User: Which surface of the DUF3127 domain-containing protein from the PVC group does this nanobody cover?

Target: MASNTYEMTGAVKTIFEPMTFPSGFTKREFLLAMEDDYPQDVKFTCVKERASQLDRVTLGDRVNVAFRVRCREWQGKYFVDLEAFRIDKVEGDGSSIEYEGGGSVEPMDDPTPF

Starting nanobody: QVQLVETGGGLVQAGGSLRLSCAASGNISSFDMVGWYRQAPGKQRELVAAIWGIDDIDYADSVQGRFTISRDNAKNAVYLQMNSLTPEDTAVYFCNAELALPPFGGEMYEYWGQGTQVTVSS

Predicted complex (target, then binder):
Amino acid sequence: MASNTYEMTGAVKTIFEPMTFPSGFTKREFLLAMEDDYPQDVKFTCVKERASQLDRVTLGDRVNVAFRVRCREWQGKYFVDLEAFRIDKVEGDGSSIEYEGGGSVEPMDDPTPF
Amino acid sequence: QVQLVETGGGLVQAGGSLRLSCAASGNISSFDMVGWYRQAPGKQRELVAAIWGIDDIDYADSVQGRFTISRDNAKNAVYLQMNSLTPEDTAVYFCNAELALPPFGGEMYEYWGQGTQVTVSS
């Protein structure tokens, strides 16, 4: 159900070590710090090829995460997973914001090979 | 403890069809992966078909287009529809499920059925 998709923007706080099952199925988790007066860390899960996209992300990067919500039940407990399927960097690190008068072009518009 | 029980194996002539069923004692929708492996005599066990996460499905090249994996959460079962069978499909077929529980670095579980024999005669 493609209509059940959500997005969240925040800073990457932690990228955990990948978990690989005997089948070759790979999961990787990361924390995204919300920008709020009372900041919260939100855990996301990447699976398959999407886990390797985290190799291009550095702690502190500001990213937009597109995800779906999955709820699993196990032995009377309920676990909610936020399964990320797209992770896009949003503007650089913020140094460009401190340089509001300088006029250097910020390279967040890297030429994309189409 | 989760138990997986396969049924539906048997003897069939080449070109025929079989449907394998895997009944689970646990909640099948909770697994990160459910799937089917097979092992022919003298060969390594190989992945045949799998459902990953919400609805991501993969097939081995050798069965693509002939086999269909499906999951029925209401019946708590996983199925493998096998069409256009050849003698090279002869093997023991195993149901498999894998689960990692949150939170960070949580417990990982792997479950196997005892297998069901599929024999395809020429």

Expert: It covers a face made mostly of strands. The target offers hydrophobic side chains at Met19, Phe21, Phe25, Trp74 and Phe79, alongside the basic Lys27, Lys48, Arg68, Arg70 and Arg72. All three binder CDR loops reach this face. The structures are predictions, and every shift in binding is a model's judgment of them, not a measurement. Numbering is sequential along each chain, with no antibody scheme.

User: What does Trp52Tyr + Ala100Asp do to the binder?

Expert: The pair is predicted to bind better, and both changes are carried forward. In CDR2, Tyr52 rests against the target's Phe25 and Lys48, as tryptophan did. In CDR3, Asp100 keeps alanine's contacts with target Met19 and Phe21 and its backbone hydrogen bond to Arg72, while adding a salt bridge to Lys27. That charge pairing is a plausible source of the gain, but neither change is tested alone.

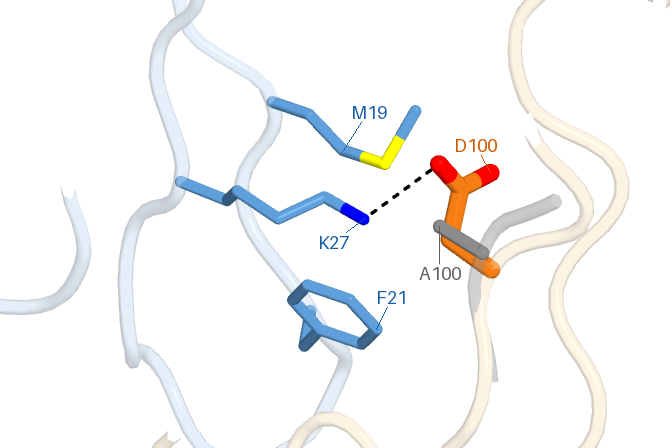
Ala100Asp is shown near target Met19, Phe21 and Lys27, with the old side chain gray, the new one orange and the target's residues blue. Dashes in these pictures mark polar contacts in a single prediction; a bond that most other predictions lack is treated as absent in the text.

User: How about Phe31Trp + Glu98Thr on top of that?

Expert: It comes out behind in the prediction, so both are dropped. Binder position 31 in CDR1 bonds to target Arg70 through its backbone with either ring. In CDR3, Glu98 hydrogen-bonds to the side chain and backbone of target Ser23, whereas the shorter threonine only touches Phe21. Losing those bonds may be the cost, though the tryptophan could contribute.

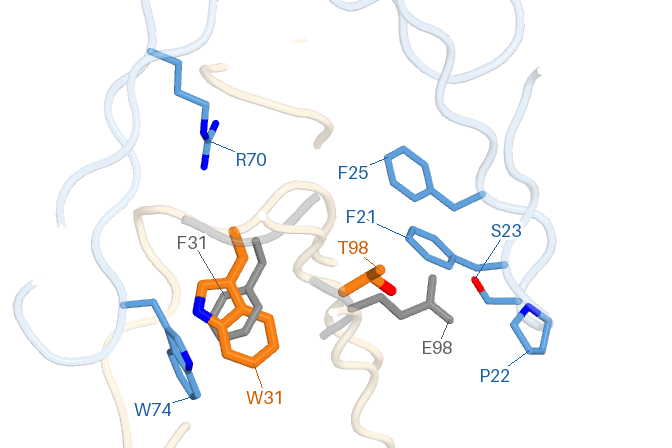
Phe31Trp + Glu98Thr is shown with target Phe21, Ser23, Arg70 and Trp74.

User: What happens with Asp56Leu in CDR2?

Expert: The model predicts tighter binding, and Leu56 joins the best design so far. Aspartate formed salt bridges with target Lys48 and Arg50. Leucine gives these up and lies along Val47, Lys48, Glu49 and Arg50, while the binder's neighboring Asp55 takes over the pairing with Arg50. Long charged side chains have hydrocarbon stems, which probably give leucine a surface to cover.

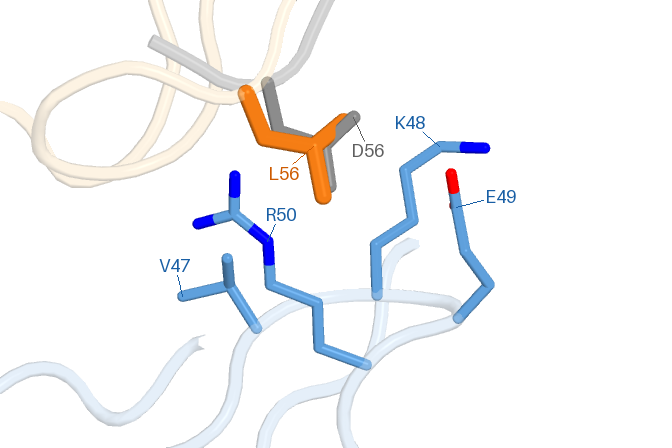
Asp56Leu is shown beside target Val47, Lys48, Glu49 and Arg50.

User: And Glu110Trp, toward the end of CDR3?

Expert: Predicted binding is about the same, so Glu110 stays. Both side chains lean on the target's Pro22. The large ring finds no further partner, which suggests that extra bulk has little to offer here.

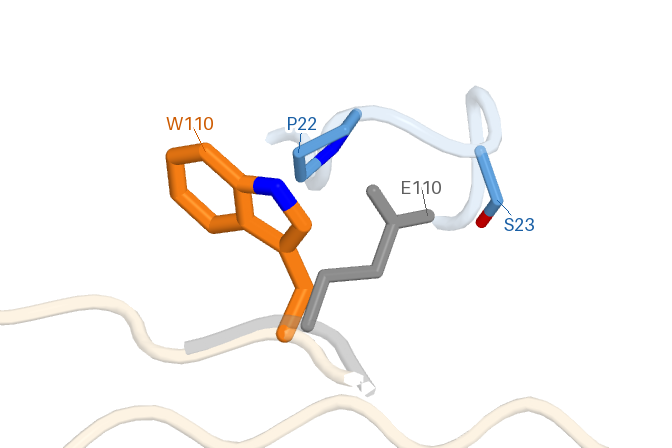
Glu110Trp is shown next to target Pro22 and Ser23.

User: Where does Gly53Tyr + Leu99Asn land?

Expert: Far behind the best design so far in the prediction, and neither change is kept. The binder's Gly53 only grazes target Val47, Arg70 and Glu83. Tyrosine presses against all of them and Phe25, but the adjacent binder Ile54 loses contact with Arg68 and Val69, as though the loop were pushed aside. In CDR3, asparagine hardly reaches the target's Trp74, where leucine rested. Either change could be responsible.

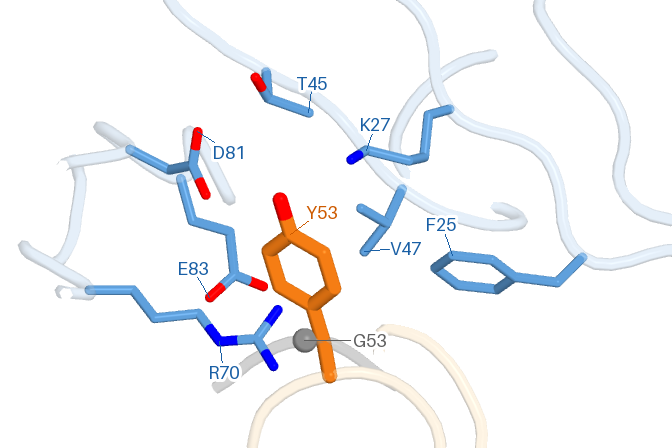
Gly53Tyr is shown among target Phe25, Val47, Arg70 and Glu83.

User: Does Leu56Ile make a difference?

Expert: The two come out level in the prediction, and leucine remains. Isoleucine covers the same target stretch from Val47 to Arg50, so the site seems to accept either branching pattern.

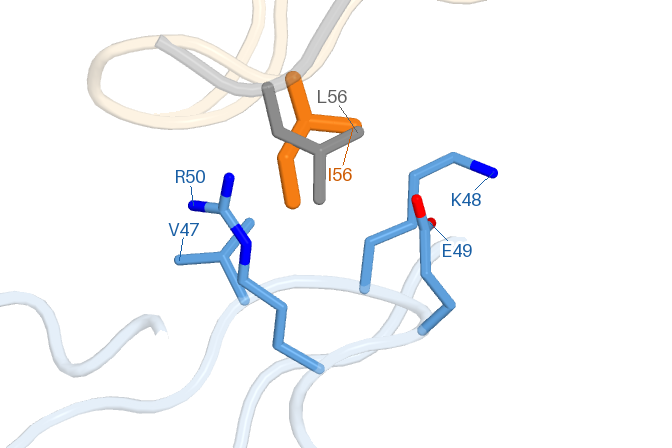
Leu56Ile is shown against target Val47, Lys48, Glu49 and Arg50.

User: What about Gly53Lys?

Expert: It is much less likely to bind, by the model, so glycine stays. No reliable bound arrangement emerges, leaving no new contacts to read. A long, positive side chain may be hard to fit into the gap by target Val47, Arg70 and Glu83.

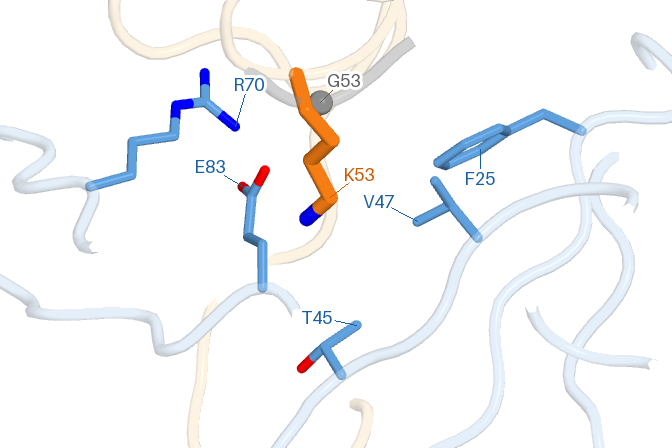
Gly53Lys is shown with target Phe25, Val47, Arg70 and Glu83.

User: And Ile54His, one position along?

Expert: This is predicted to bind more weakly and is set aside. The binder's Ile54 nestles against target Arg68, Val69, Arg70 and Glu83. Histidine keeps the backbone hydrogen bond to Glu83 but otherwise touches only Arg68. A flat, polar ring apparently fills this spot less well than a branched hydrocarbon.

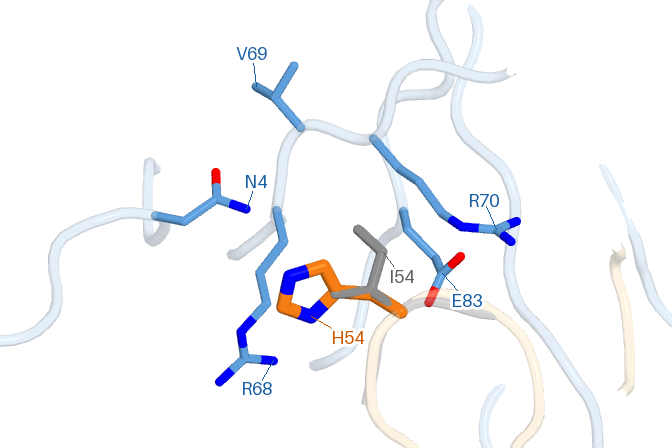
Ile54His is shown near target Arg68, Val69, Arg70 and Glu83.

User: How does Tyr52Met + Leu56Ile fare?

Expert: The prediction has it binding worse, and the best design so far stands. Methionine keeps tyrosine's contacts with target Phe25 and Lys48 but misses Val47, which Tyr52 also reaches in that design. Ile56 no longer touches Glu49. Since Leu56Ile alone made little difference, methionine is the likelier cause, perhaps because a flexible chain replaces a broad ring.

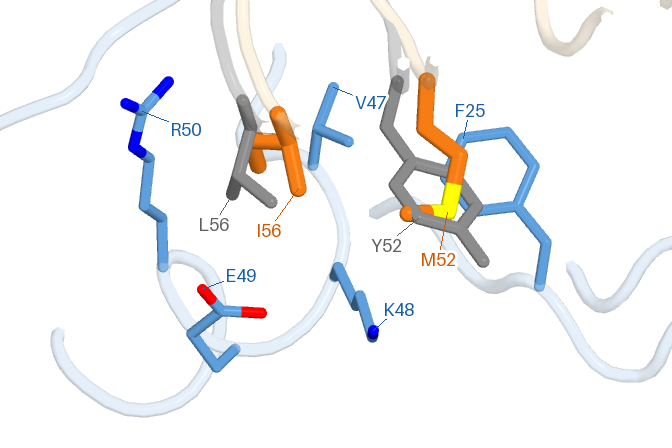
Tyr52Met + Leu56Ile is shown with target Phe25 and the stretch from Val47 to Arg50.

User: What does Tyr52Asn give?

Expert: It falls far behind in the prediction, so Tyr52 is retained. The model cannot place this binder with confidence. Asparagine is small and polar, and presumably cannot cover target Phe25, Val47 and Lys48 as the ring does.

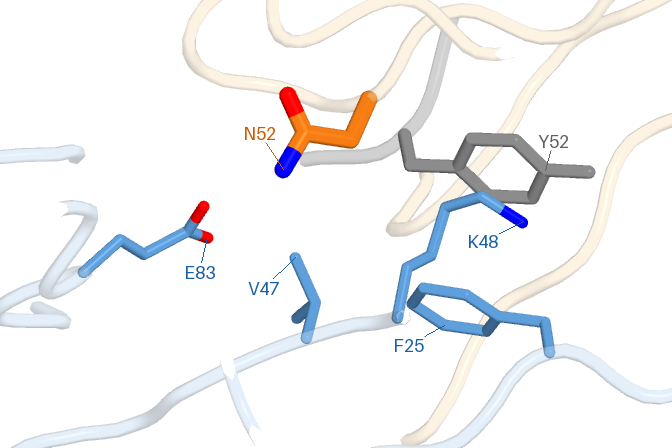
Tyr52Asn is shown near target Phe25, Val47 and Lys48.

User: Turning to CDR3, what of Glu98Asp + Asp100Gly?

Expert: Together they are predicted to destabilize the complex greatly, and both are discarded. Asp98 still hydrogen-bonds to target Ser23 but loses Phe21. Gly100 makes a backbone hydrogen bond to Lys27, yet gives up the salt bridge to it and the contacts with Met19 and Phe21. The binder also shifts on the target. Trimming both side chains may leave the loop poorly anchored, but their shares cannot be separated.

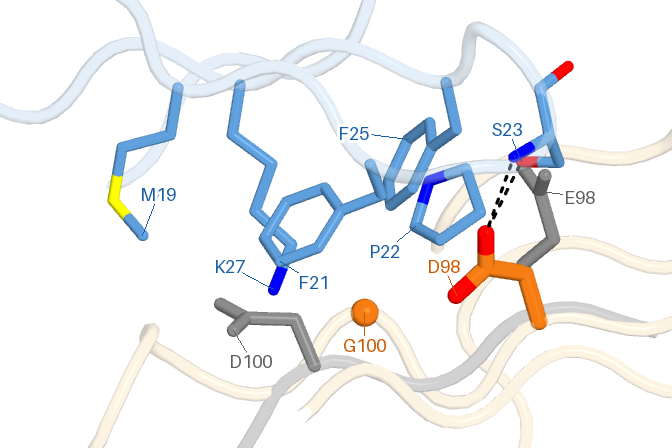
Glu98Asp + Asp100Gly is shown with target Met19, Phe21, Ser23 and Lys27.

User: What is the result of Tyr52Glu + Met108Lys?

Expert: Much weaker binding is predicted, so neither is adopted. Glu52 gains a salt bridge to target Lys48 and still touches Phe25, but loses Val47. In CDR3, Met108 lay against target Met19 and Phe21, and lysine keeps only Met19. Both changes put charge against hydrophobic surface, which the new bridge evidently does not offset.

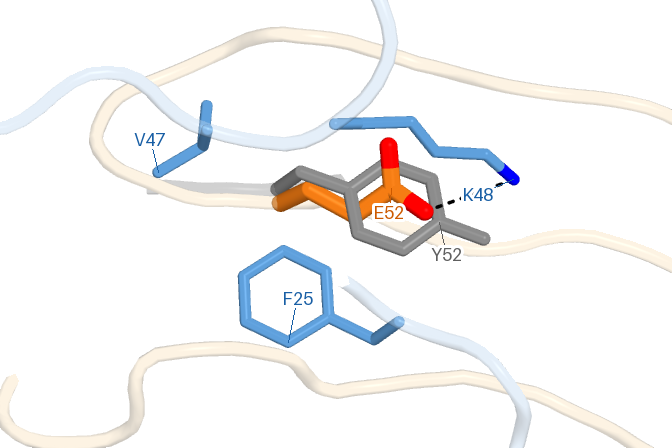
Tyr52Glu is shown beside target Phe25, Val47 and Lys48.

User: And Phe31Lys + Asp32Ser in CDR1?

Expert: By the model, this variant is far less likely to bind, and it goes no further. Its position on the target is too uncertain to give contacts. The binder's Asp32 forms salt bridges with target Lys27 and Arg72 and touches Phe21 and Phe25. Serine removes that negative charge, while Lys31 adds a positive one near target Arg70. Both could be unfavorable on so basic a patch.

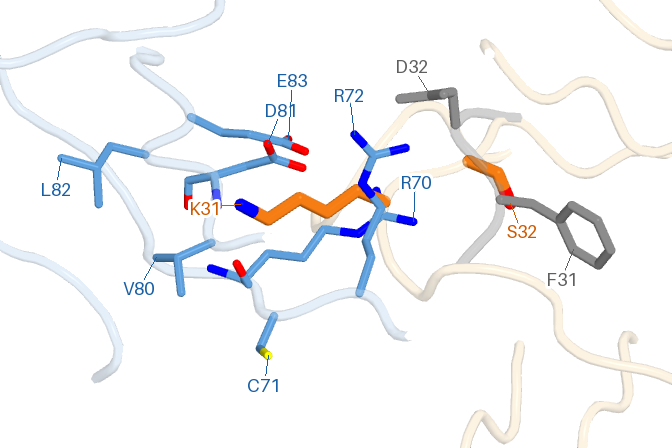
Phe31Lys + Asp32Ser is shown with the variant laid onto the earlier design's pose, near target Arg70, Cys71 and Arg72.

User: How does Gly53Asp compare?

Expert: It is predicted to bind far worse, and Gly53 stays. Aspartate forms a salt bridge with target Arg70 but also sits close to the like charge of Glu83. The binder's Ile54 loses its backbone hydrogen bond to Glu83 and its contact with Val69. With aromatic, positive and negative replacements all in variants that fare badly, lack of room is the simplest inference.

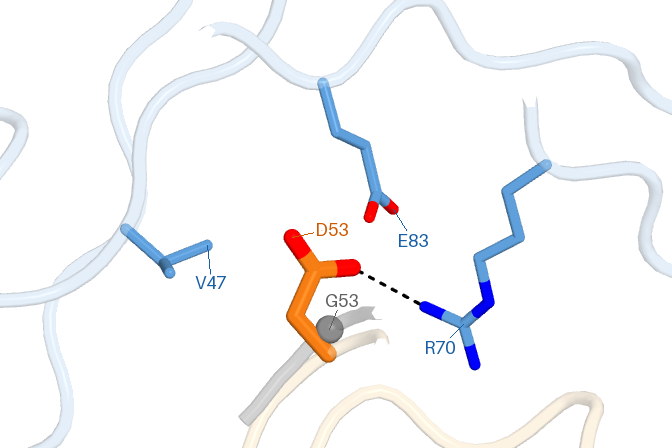
Gly53Asp is shown among target Val47, Arg70 and Glu83.

User: What does Asp55Tyr do?

Expert: The prediction puts it far behind, so it is dropped. The binder's Asp55 forms salt bridges with target Arg50 and Arg68, while tyrosine makes no lasting contact with the target. A negative charge between these arginines appears to matter more than a large surface.

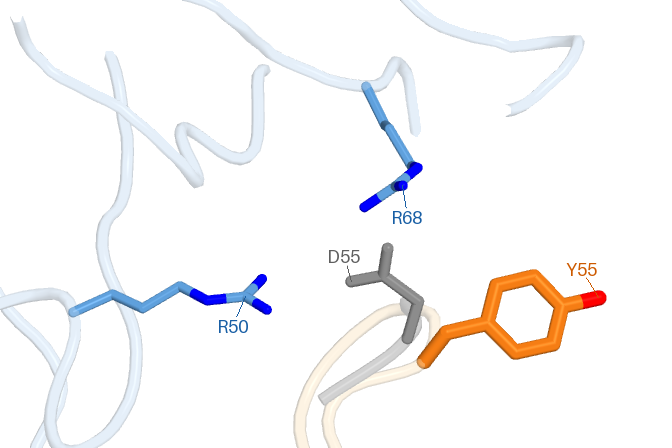
Asp55Tyr is shown with target Arg50 and Arg68.

User: And Phe104Gly in CDR3?

Expert: This comes out ahead in the prediction and is kept. Phe104 had no lasting target contact in the best design so far, and glycine merely brushes Arg72. The differences lie nearby: binder Pro103 settles against target Arg72 and Trp74, and Asp100 adds a salt bridge to Arg72. In exchange, binder Val2 and Leu99 leave Trp74, and Asp100 leaves Met19. Glycine probably lets the loop bend into a better fit.

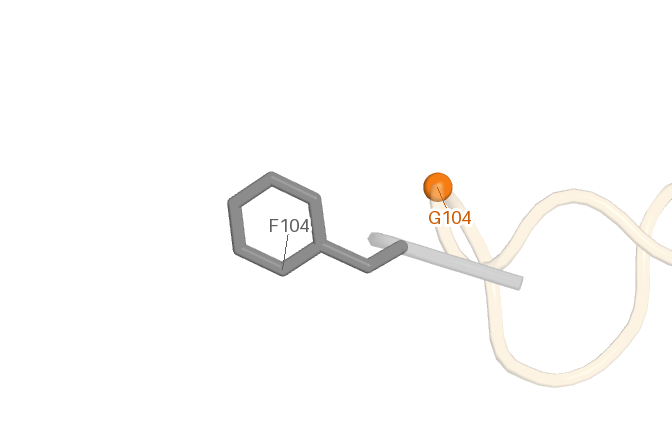
Phe104Gly is shown with the old binder laid onto the new pose, with no target residue close enough to be drawn.

User: Which design is best overall?

Expert: The one carrying Trp52Tyr + Asp56Leu + Ala100Asp + Phe104Gly. It is predicted to bind far better than the starting nanobody, and its interface is modelled with confidence.

Final nanobody: QVQLVETGGGLVQAGGSLRLSCAASGNISSFDMVGWYRQAPGKQRELVAAIYGIDLIDYADSVQGRFTISRDNAKNAVYLQMNSLTPEDTAVYFCNAELDLPPGGGEMYEYWGQGTQVTVSS

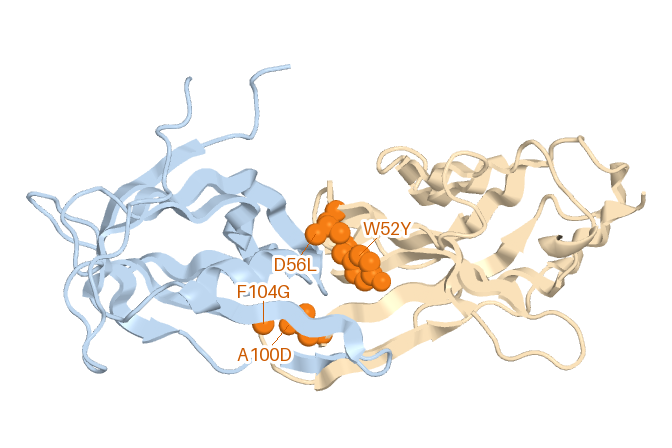
The whole final complex is shown with the target pale blue, the binder pale orange and the side chains that differ from the start as orange spheres.

User: So what does this target want from a binder?

Expert: The predictions favor well-placed acids against its basic face. Binder Asp32 and Asp100 pair with target Lys27 and Arg72, with Asp32 also reaching Arg70, and Asp55 pairs with Arg50 and Arg68. Binder Glu98 supplies hydrogen bonds to Ser23. The evidence is most direct for Asp55, since the others were changed only in pairs.

Around those charges, the predictions favor close packing: an aromatic ring at binder 52 against target Phe25 and Lys48, isoleucine at 54 against Arg68 to Arg70, and leucine or isoleucine at 56 along Val47 to Arg50. Binder Met108 covers target Met19 and Phe21, while Leu101, Pro102 and Pro103 cover Trp74. Glycine is preferred at binder 53, apparently for space, and at 104, apparently for flexibility.

They argue against bulk or charge at binder 53, small polar residues at 52, and removing the acids that face the basic patch. A salt bridge alone is no guarantee, because variants with one at 52, 53 or 56 all trail their uncharged counterparts in the prediction.